Q: The target is a cold-shock protein from Streptomycetaceae: MSYDNKAEGQVKWFNSEKGFGFIAQDSEPDKPLPDVFVHYSAIIVEPGKYRELVDGQRVRFLITRGQKGLQAEEVEPLSKPVQGAHHRH

The starting antibody Fv, numbered sequentially along each chain, is: VH: QVQLQESGPGLVKPSETLSLTCTVSGGSSILRDDLFGWIRQPPGKGLEWIGSILGSGVTYYNPSLKSRVTISVDTSKNQFSLKMNSMTAADTAVYYCAREDFDDIKGGKFDFVFFIAYWGQGTLVTVSS VL: QSALTQPPSVSGAPGQRVAISCTGSSANIGGGLFVHWYQQLPRTAPKLLIYGSDKRPSGVPDRFSGSQSGTSASLVITGLQPEDEADYFCQSDDTSTDSEVFGTGTKVTVL

In silico complex, binder last:
């Protein structure tokens, strides 16, 4: 059974070389939600495309219990990356 | 080579707050994805993870200590810090700062792992009146 | 709180093989989370010995090896040498508490 209760948020940062980052969940200003860890293996991409995200990218995802707290799964990019050049650290 | 150095007082009175700082040197500046930790070891006993922090500020805490622990990072100074409130004699220990590394590894529950790659020398903190 | 269980001590003569067990639960080792090993020489900080259950970082002699099966992991030292006399700790993540957990520690004595 798939969950209809997917969260939405914005990529806070993503390191393309290490393949992980964090998503800031959408929340009310006075009710913050925890940031959610994302590994590249959880990113939904078309075959042949890189599994990566960029800072500021809008995403939809499931929240599960991961190695060190909340972890995103089935991460679906909702927007084109907000960037002028490819971003690396 | 990455080096880690703890600094802070070696003696703390009961009920007071411990404040330790770890200075990171010998490598690049602290990045958002760099993971650091605090571990302690009571004399003659085993290791206890206190908590961890990413350069981005995301924190993880041992649930048994969470109510009295705060870990913070100052990337401009290449430092991260530990505050622990309400110290008692049971908190007497050597306190280590550490850096965790990340690797993509298959064959486990997750396709990645964090592990403690570098340890500081440790600093003894005694809680005594 | 969860801890990984290790024997308190093991011993061997120089040149012999010793093995150190590390036993956890389904929330850590048994759930497929990797195991790391640290060596602590007397009055020094721990040092990474094995990560990812069986991977040896640069500079660690190949007489140290690790493995994982079921709810347990093992560190094996072959060709035991006097400088191997130390405390050894295993460590894993624990998903039930969202924490890093260490083993109880094993003192290796070289006879």
């Amino acid at each position: 059974m798939s969950y209809d209760n997917k969260a939405e948020g914005q990529v806070k940062w993503f390191n393309s070389e290490k393949g992980f980052g964090f998503i800031a969940q959408d929340s009310e200003p006075d009710k913050p939600l925890p940031d959610v860890f994302v590994h590249y293996s959880a990113i939904i991409v078309e075959p042949g495309k890189y599994r990566e995200l960029v800072d500021g990218q809008r995403v939809r995802f499931l929240i599960t219990r991961g190695q060190k707290g909340l972890q995103a799964e089935e991460v679906e990019p909702l927007s084109k990356p907000v960037q002028g050049a490819h971003h690396r650290h | 080579q990455v080096q880690l150095q703890e600094s802070g007082p070696g003696l703390v009175k009961p009920s007071e707050t411990l404040s330790l700082t770890c200075t990171v040197s010998g490598g690049s500046s602290i990045l958002r994805d760099d993971l650091f930790g605090w571990i302690r070891q009571p004399p003659g006993k085993g290791l206890e993870w206190i908590g961890s922090i990413l350069g981005s500020g995301v924190t993880y805490y041992n649930p048994s200590l969470k109510s009295r622990v705060t870990i913070s990072v100052d990337t401009s100074k290449n430092q991260f810090s530990l505050k622990m409130n309400s110290m008692t004699a049971a908190d007497t220990a050597v306190y280590y700062c550490a850096r965790e590394d990340f690797d993509d590894i298959k064959g486990g529950k997750f396709d990645f792992v964090f592990f403690i790659a570098y340890w500081g020398q440790g600093t003894l903190v005694t809680v005594s009146s | 709180q969860s801890a990984l269980t290790q024997p308190p001590s093991v011993s061997g003569a120089p040149g012999q093989r010793v093995a150190i067990s590390c036993t956890g639960s389904s929330a850590n080792i048994g759930g497929g989370l990797f195991v790391h090993w640290y060596q602590q020489l007397p009055r020094t900080a721990p040092k990474l010995l094995i990560y990812g259950s069986d991977k040896r970082p640069s500079g660690v002699p190949d007489r140290f090896s690790g493995s994982q099966s079921g709810t347990s992991a093992s560190l094996v030292i072959t060709g035991l040498q006097p400088e191997d006399e130390a405390d050894y700790f295993c460590q894993s993540d624990d998903t039930s508490t969202d924490s890093e957990v260490f083993g109880t520690g094993t003192k290796v004595t070289v006879l």

A: Every structure, gain, loss and neutral result here is a computational estimate, not a measurement.

Q: What does VH F102E do in CDR-H3?

A: Predicted affinity decreases sharply, and the edit is dropped. F102 lies against the target's K18 and F20, while the variant has no reliable modelled placement. A carboxylate probably cannot replace a ring beside F20, even with a lysine nearby.

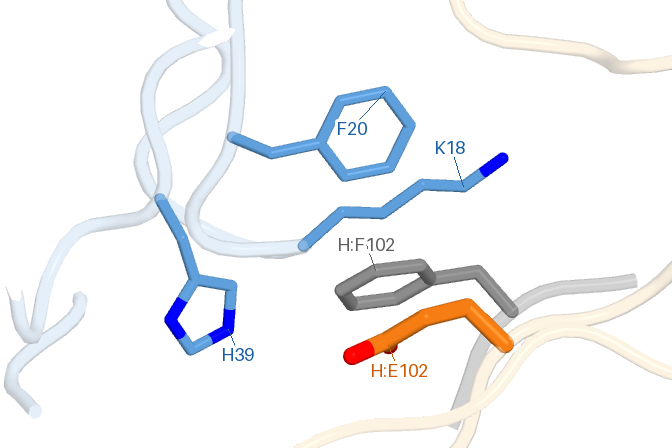
VH F102E near target K18, F20 and H39, with the old side chain gray, the new one orange and target residues blue. Throughout, dashed lines are the polar contacts of just the one model drawn; the text follows the consensus of the predictions, so the two can differ.

Q: And VH D104Y, in the same loop?

A: It is predicted to be severely damaging and is discarded. D104 hydrogen-bonds to the target's H39. Losing that small polar partner may matter, but the variant's position is too uncertain to tell.

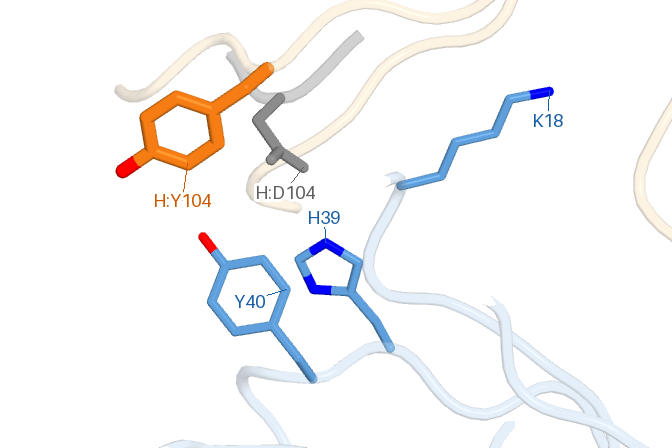
VH D104Y, laid onto the earlier pose, near target K18, H39 and Y40.

Q: How does VH S56I fare in CDR-H2?

A: It underperforms badly in silico, leaving the working design unchanged. Serine sits against the target's W13, and isoleucine yields no dependable complex. A branched hydrophobic group may fit this spot poorly.

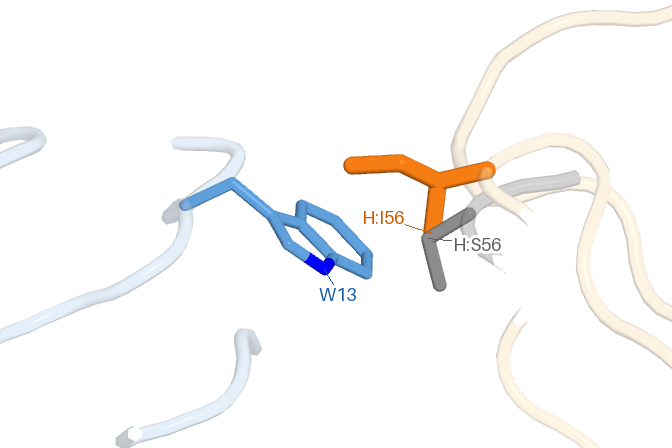
VH S56I beside target W13.

Q: What about VH R32K in CDR-H1?

A: It is predicted to be tolerated, without a gain, so arginine stays. Lysine keeps the contact with target W13 but loses the salt bridge to D55, suggesting that this particular bridge is dispensable.

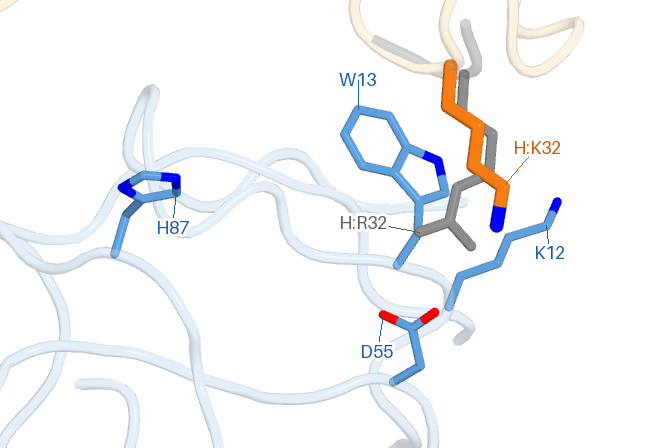
VH R32K near target K12, W13, D55 and H87.

Q: What comes of VH D33E/S56D/Y60F, across CDR-H1 and CDR-H2?

A: Predicted affinity is higher, and this becomes the working design. Like the aspartate before it, E33 touches target W13, N15, K18 and F20, with a hydrogen bond to N15 and a salt bridge to K18. F60 keeps tyrosine's contact with K68. D56 still meets W13, adding a hydrogen bond to it and a salt bridge to K12.

Meanwhile VH V58 loses target F22, and VH F102 loses K18. The new polar bonds could explain the gain, but no edit is isolated.

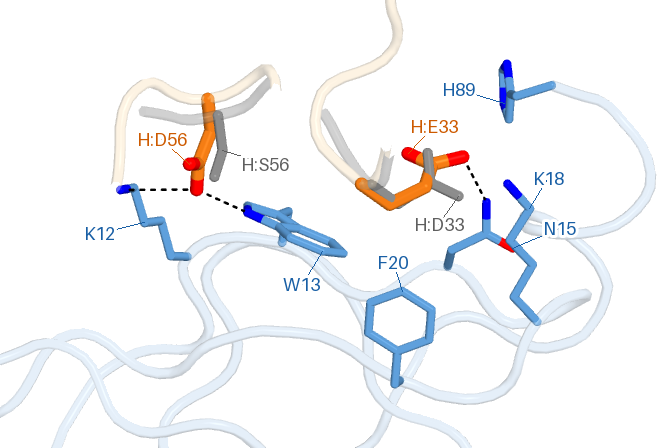
VH D33E/S56D near target K12, W13, N15, K18 and F20.

Q: What happens with VH D56N/D104I/F112P?

A: Predicted affinity falls steeply, and the set is rejected. No trustworthy complex emerges. The edits remove the charge facing target K12, the hydrogen-bond partner of H39, and a CDR-H3 ring touching F37, H39, Q67 and Q71. Proline could also distort the loop, so blame cannot be assigned.

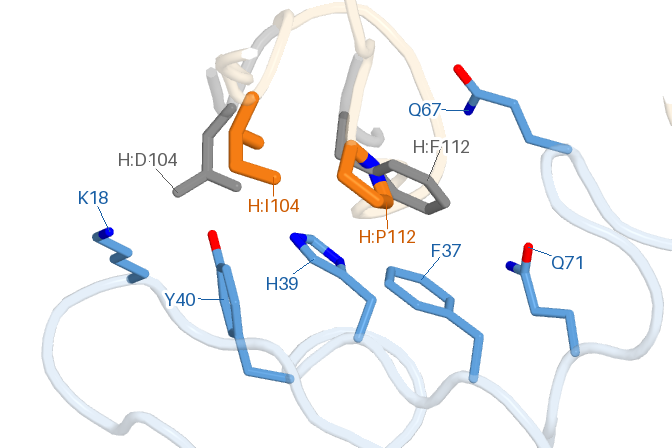
VH F112P/D104I, laid onto the earlier pose, near target F37, H39, Q67 and Q71.

Q: And VH E33D/D104I/F114Y?

A: This is predicted to be very damaging and is dropped, with no credible binding geometry. Position 33 reverts to its starting residue, 104 loses the group that bonds to target H39, and 114 gains a hydroxyl where phenylalanine meets F20, F37 and K68. Sharing D104I with the previous design makes that edit suspect without proving it responsible.

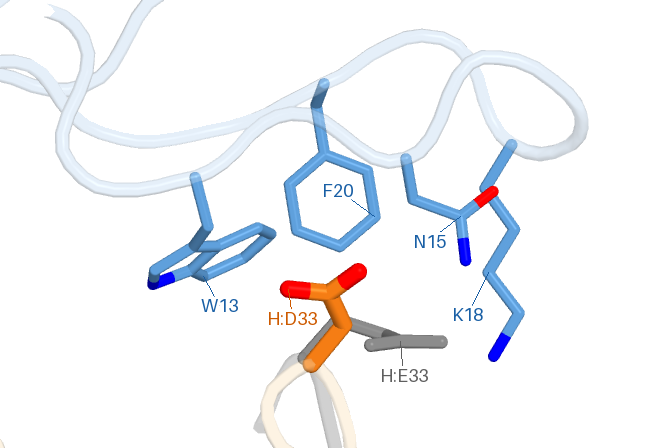
VH E33D, laid onto the earlier pose, near target W13, N15, K18 and F20.

Q: What does VH V58I do in CDR-H2?

A: It outperforms the working design in silico and replaces it. Valine only grazes target K12 and D35, whereas isoleucine rests against F22 and D35. The extra carbon seems to fill space beside F22, although VH F102 loses a contact with H39.

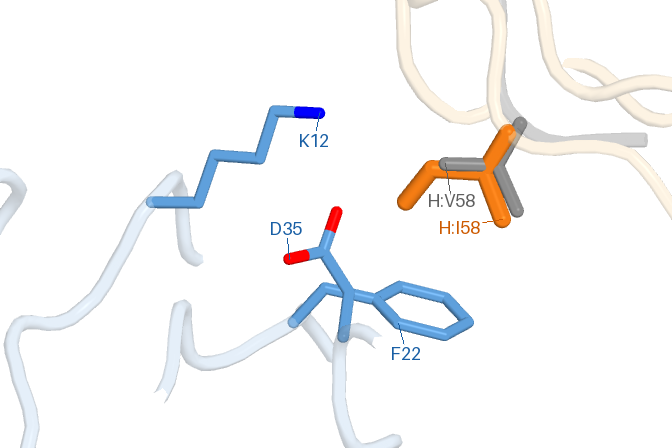
VH V58I near target K12, F22 and D35.

Q: How about VH R32Y?

A: Predicted affinity is lower, so R32 remains. Tyrosine still touches target W13 but cannot form a salt bridge with D55. Since lysine also loses the bridge and is tolerated, the cost may lie in giving up positive charge or flexibility.

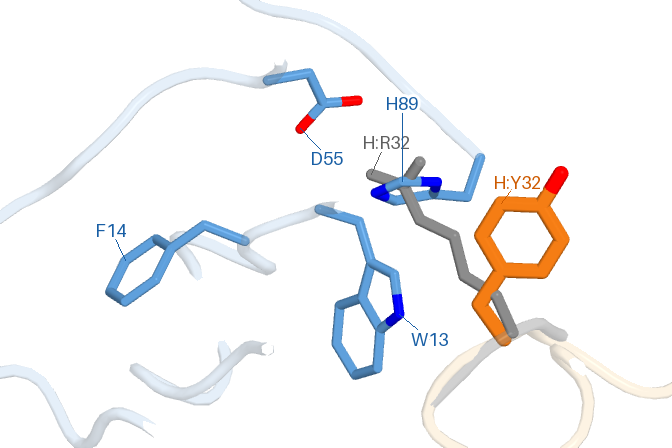
VH R32Y near target W13, F14, D55 and H89.

Q: What follows from VH F60E/E100Y/D104Y?

A: It underperforms in silico and is not kept. F60 by now contacts target F22 and K68, while E60 only brushes K68 and G69. In CDR-H3, Y100 gives up the salt bridge to K68, though VH L35 gains contact with that lysine.

Y104 trades the H39 hydrogen bond for one to the K18 backbone and lies against H39 and Y40. Tyrosine can therefore be accommodated in this background, but the three effects cannot be separated.

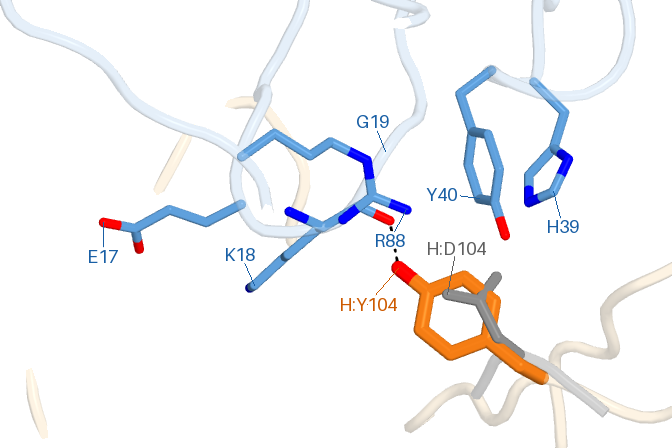
VH D104Y near target K18, H39 and Y40.

Q: And VH R32F?

A: Predicted affinity decreases, and the edit is set aside. Phenylalanine keeps target W13 and reaches H89, but the D55 bridge goes. VH E33 also loses its bridge to K18, and VH F60 its contact with F22. The added ring contact apparently does not compensate.

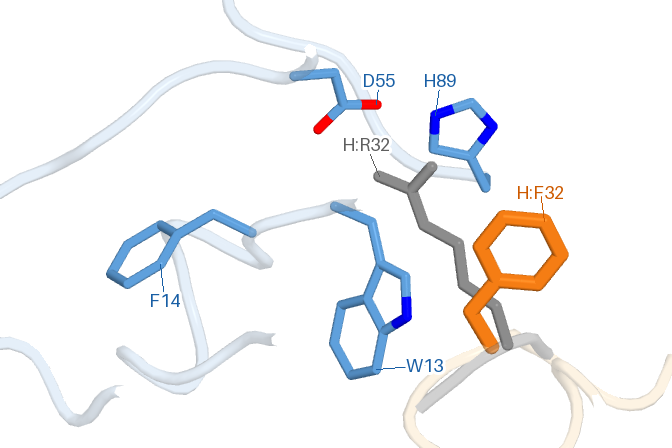
VH R32F near target W13, F14, D55 and H89.

Q: What is the effect of VH E100Q?

A: Predicted affinity is about the same, so glutamate stays. Its salt bridge to target K68 gives way to a glancing contact, and VH E33 loses its bridge to K18. VL D93 and VL E100 also pair with K68 in the starting complex, which may make this acid redundant.

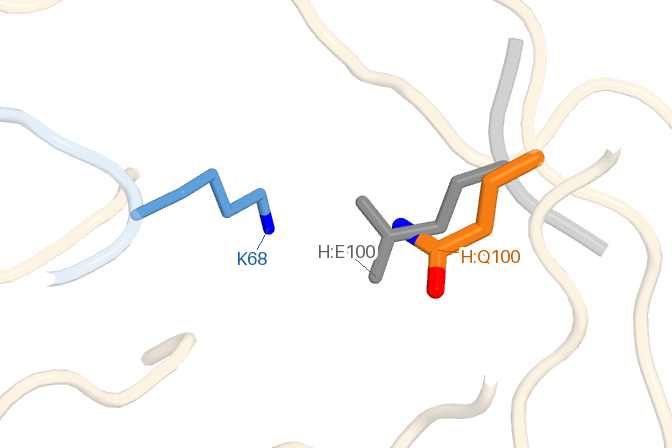
VH E100Q beside target K68.

Q: What about VL D98F in CDR-L3?

A: It is predicted to be advantageous and joins the working design. Aspartate forms a salt bridge with target R65, whereas phenylalanine lies against R65, G69 and L70. VL T95 also gains contact with G66. Covering this patch with a ring seems worth more than the charge pair.

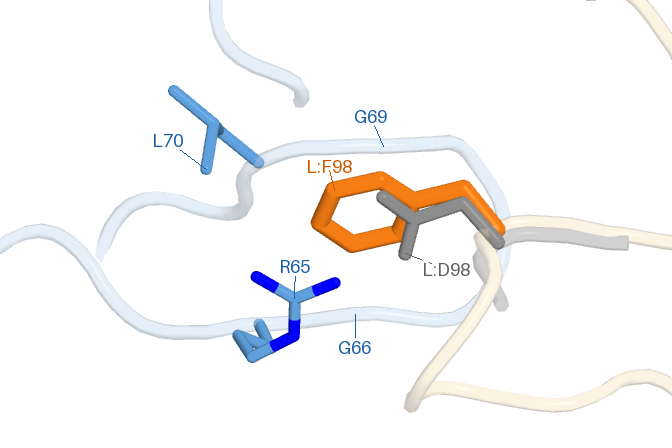
VL D98F near target R65, G66, G69 and L70.

Q: How does VH R32W compare?

A: It underperforms in silico, and arginine is retained. Tryptophan touches target W13, R88 and H89 but forfeits the D55 bridge, while VH D34 loses its bridge to K18. As with the other rings here, aromatic surface seems a poor substitute for a flexible, positive chain.

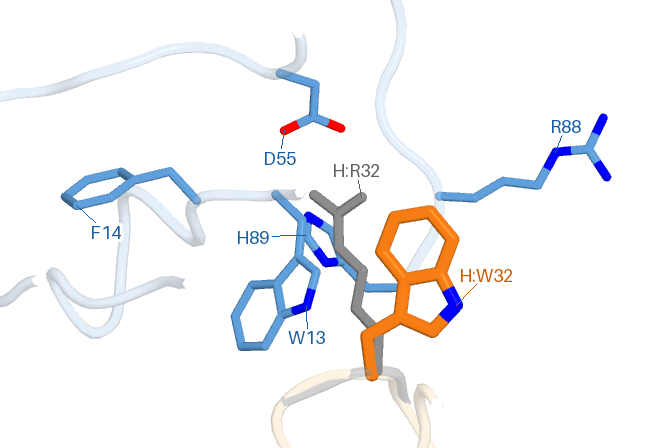
VH R32W near target W13, D55, R88 and H89.

Q: And VH L54F in CDR-H2?

A: Predicted affinity increases, and the edit is carried forward. Leucine touches only target F22, while phenylalanine spans F20, F22 and K68. VH F60 loses its contact with F22, but the larger side chain plausibly covers this aromatic surface better.

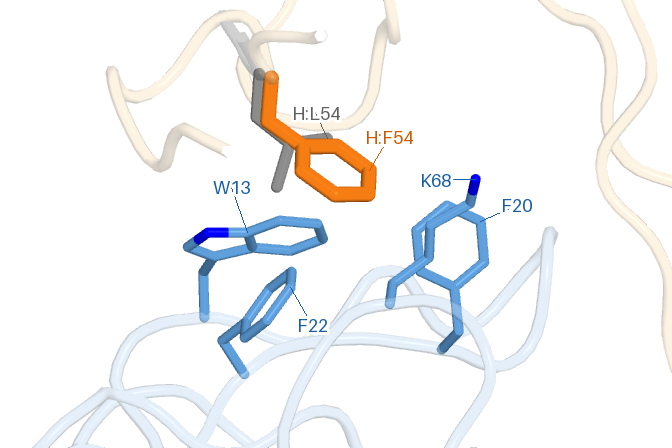
VH L54F near target W13, F20, F22 and K68.

Q: What does VH D34S do in CDR-H1?

A: It is predicted to be tolerated, with no advantage, so D34 stays. Serine gives up the salt bridge to target K18 and makes no consistent contact, suggesting that the bridge contributes little.

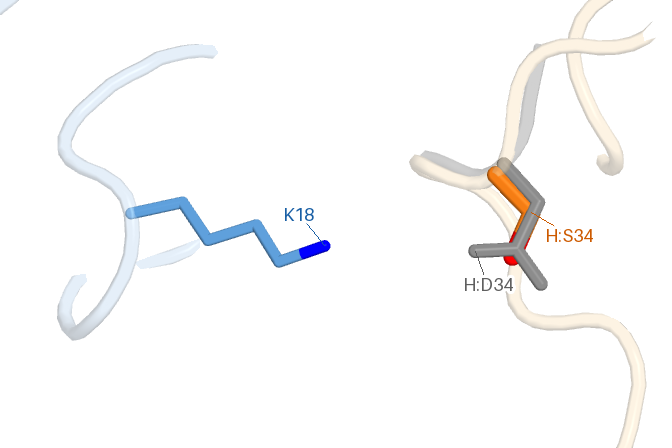
VH D34S near target K18.

Q: What about VH F112L?

A: Predicted affinity is essentially unchanged, and phenylalanine is kept. Leucine preserves the contact with target H39 and the backbone hydrogen bond to Q67, but exchanges packing against F37, Q67 and Q71 for F20. VH D111 gains a hydrogen bond to S41 and VH E33 a bridge to K18, while VH F102 loses H39. These shifts may offset one another.

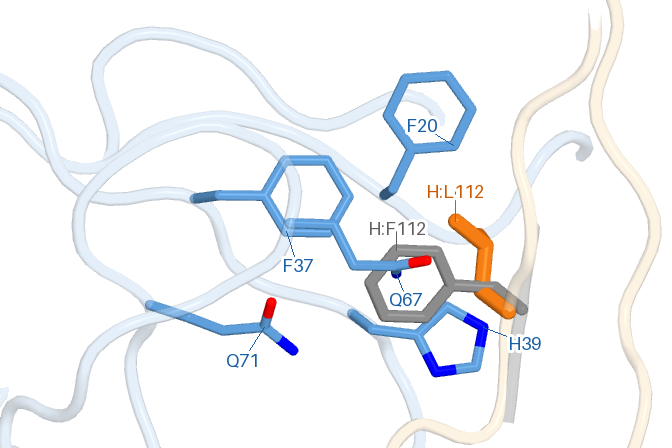
VH F112L near target F20, F37, H39, Q67 and Q71.

Q: Which design is best overall?

A: The one carrying VH D33E/L54F/S56D/V58I/Y60F and VL D98F, which far outperforms the start in silico and has a confidently modelled interface: VH: QVQLQESGPGLVKPSETLSLTCTVSGGSSILREDLFGWIRQPPGKGLEWIGSIFGDGITFYNPSLKSRVTISVDTSKNQFSLKMNSMTAADTAVYYCAREDFDDIKGGKFDFVFFIAYWGQGTLVTVSS VL: QSALTQPPSVSGAPGQRVAISCTGSSANIGGGLFVHWYQQLPRTAPKLLIYGSDKRPSGVPDRFSGSQSGTSASLVITGLQPEDEADYFCQSDDTSTFSEVFGTGTKVTVL

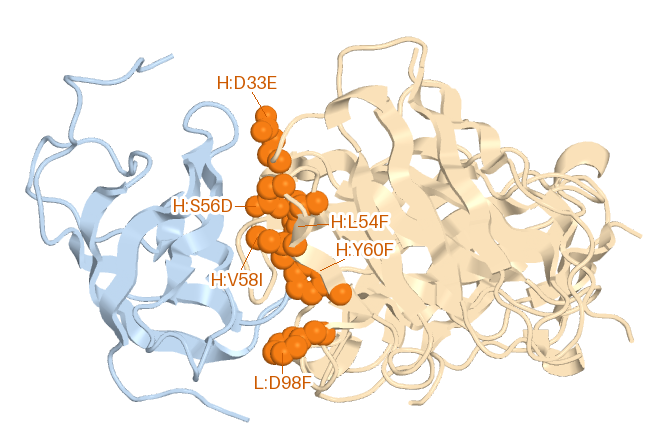
The final complex, with the target pale blue, the binder pale orange and side chains that differ from the start as orange spheres.

Q: What does this target want from a binder?

A: The predictions favor hydrophobic coverage of its aromatic strands. VH F54, I58, F102, F112 and F114 together cover target F20, F22, F37 and H39, with leucine also acceptable at 112. VL F98 adds a ring against R65, G69 and L70.

Around target W13, they favor charged side chains: arginine or lysine at VH 32, and acids at VH 33 and 56, facing N15 and K12, although E33 and D56 arrive only as part of a group. VH D104 is best left paired with H39, since every design replacing it underperforms. Salt bridges vary in value, and those from VH D34 and VH E100 each appear expendable.

The predictions argue against rings at VH 32, isoleucine at VH 56 and glutamate at VH 102.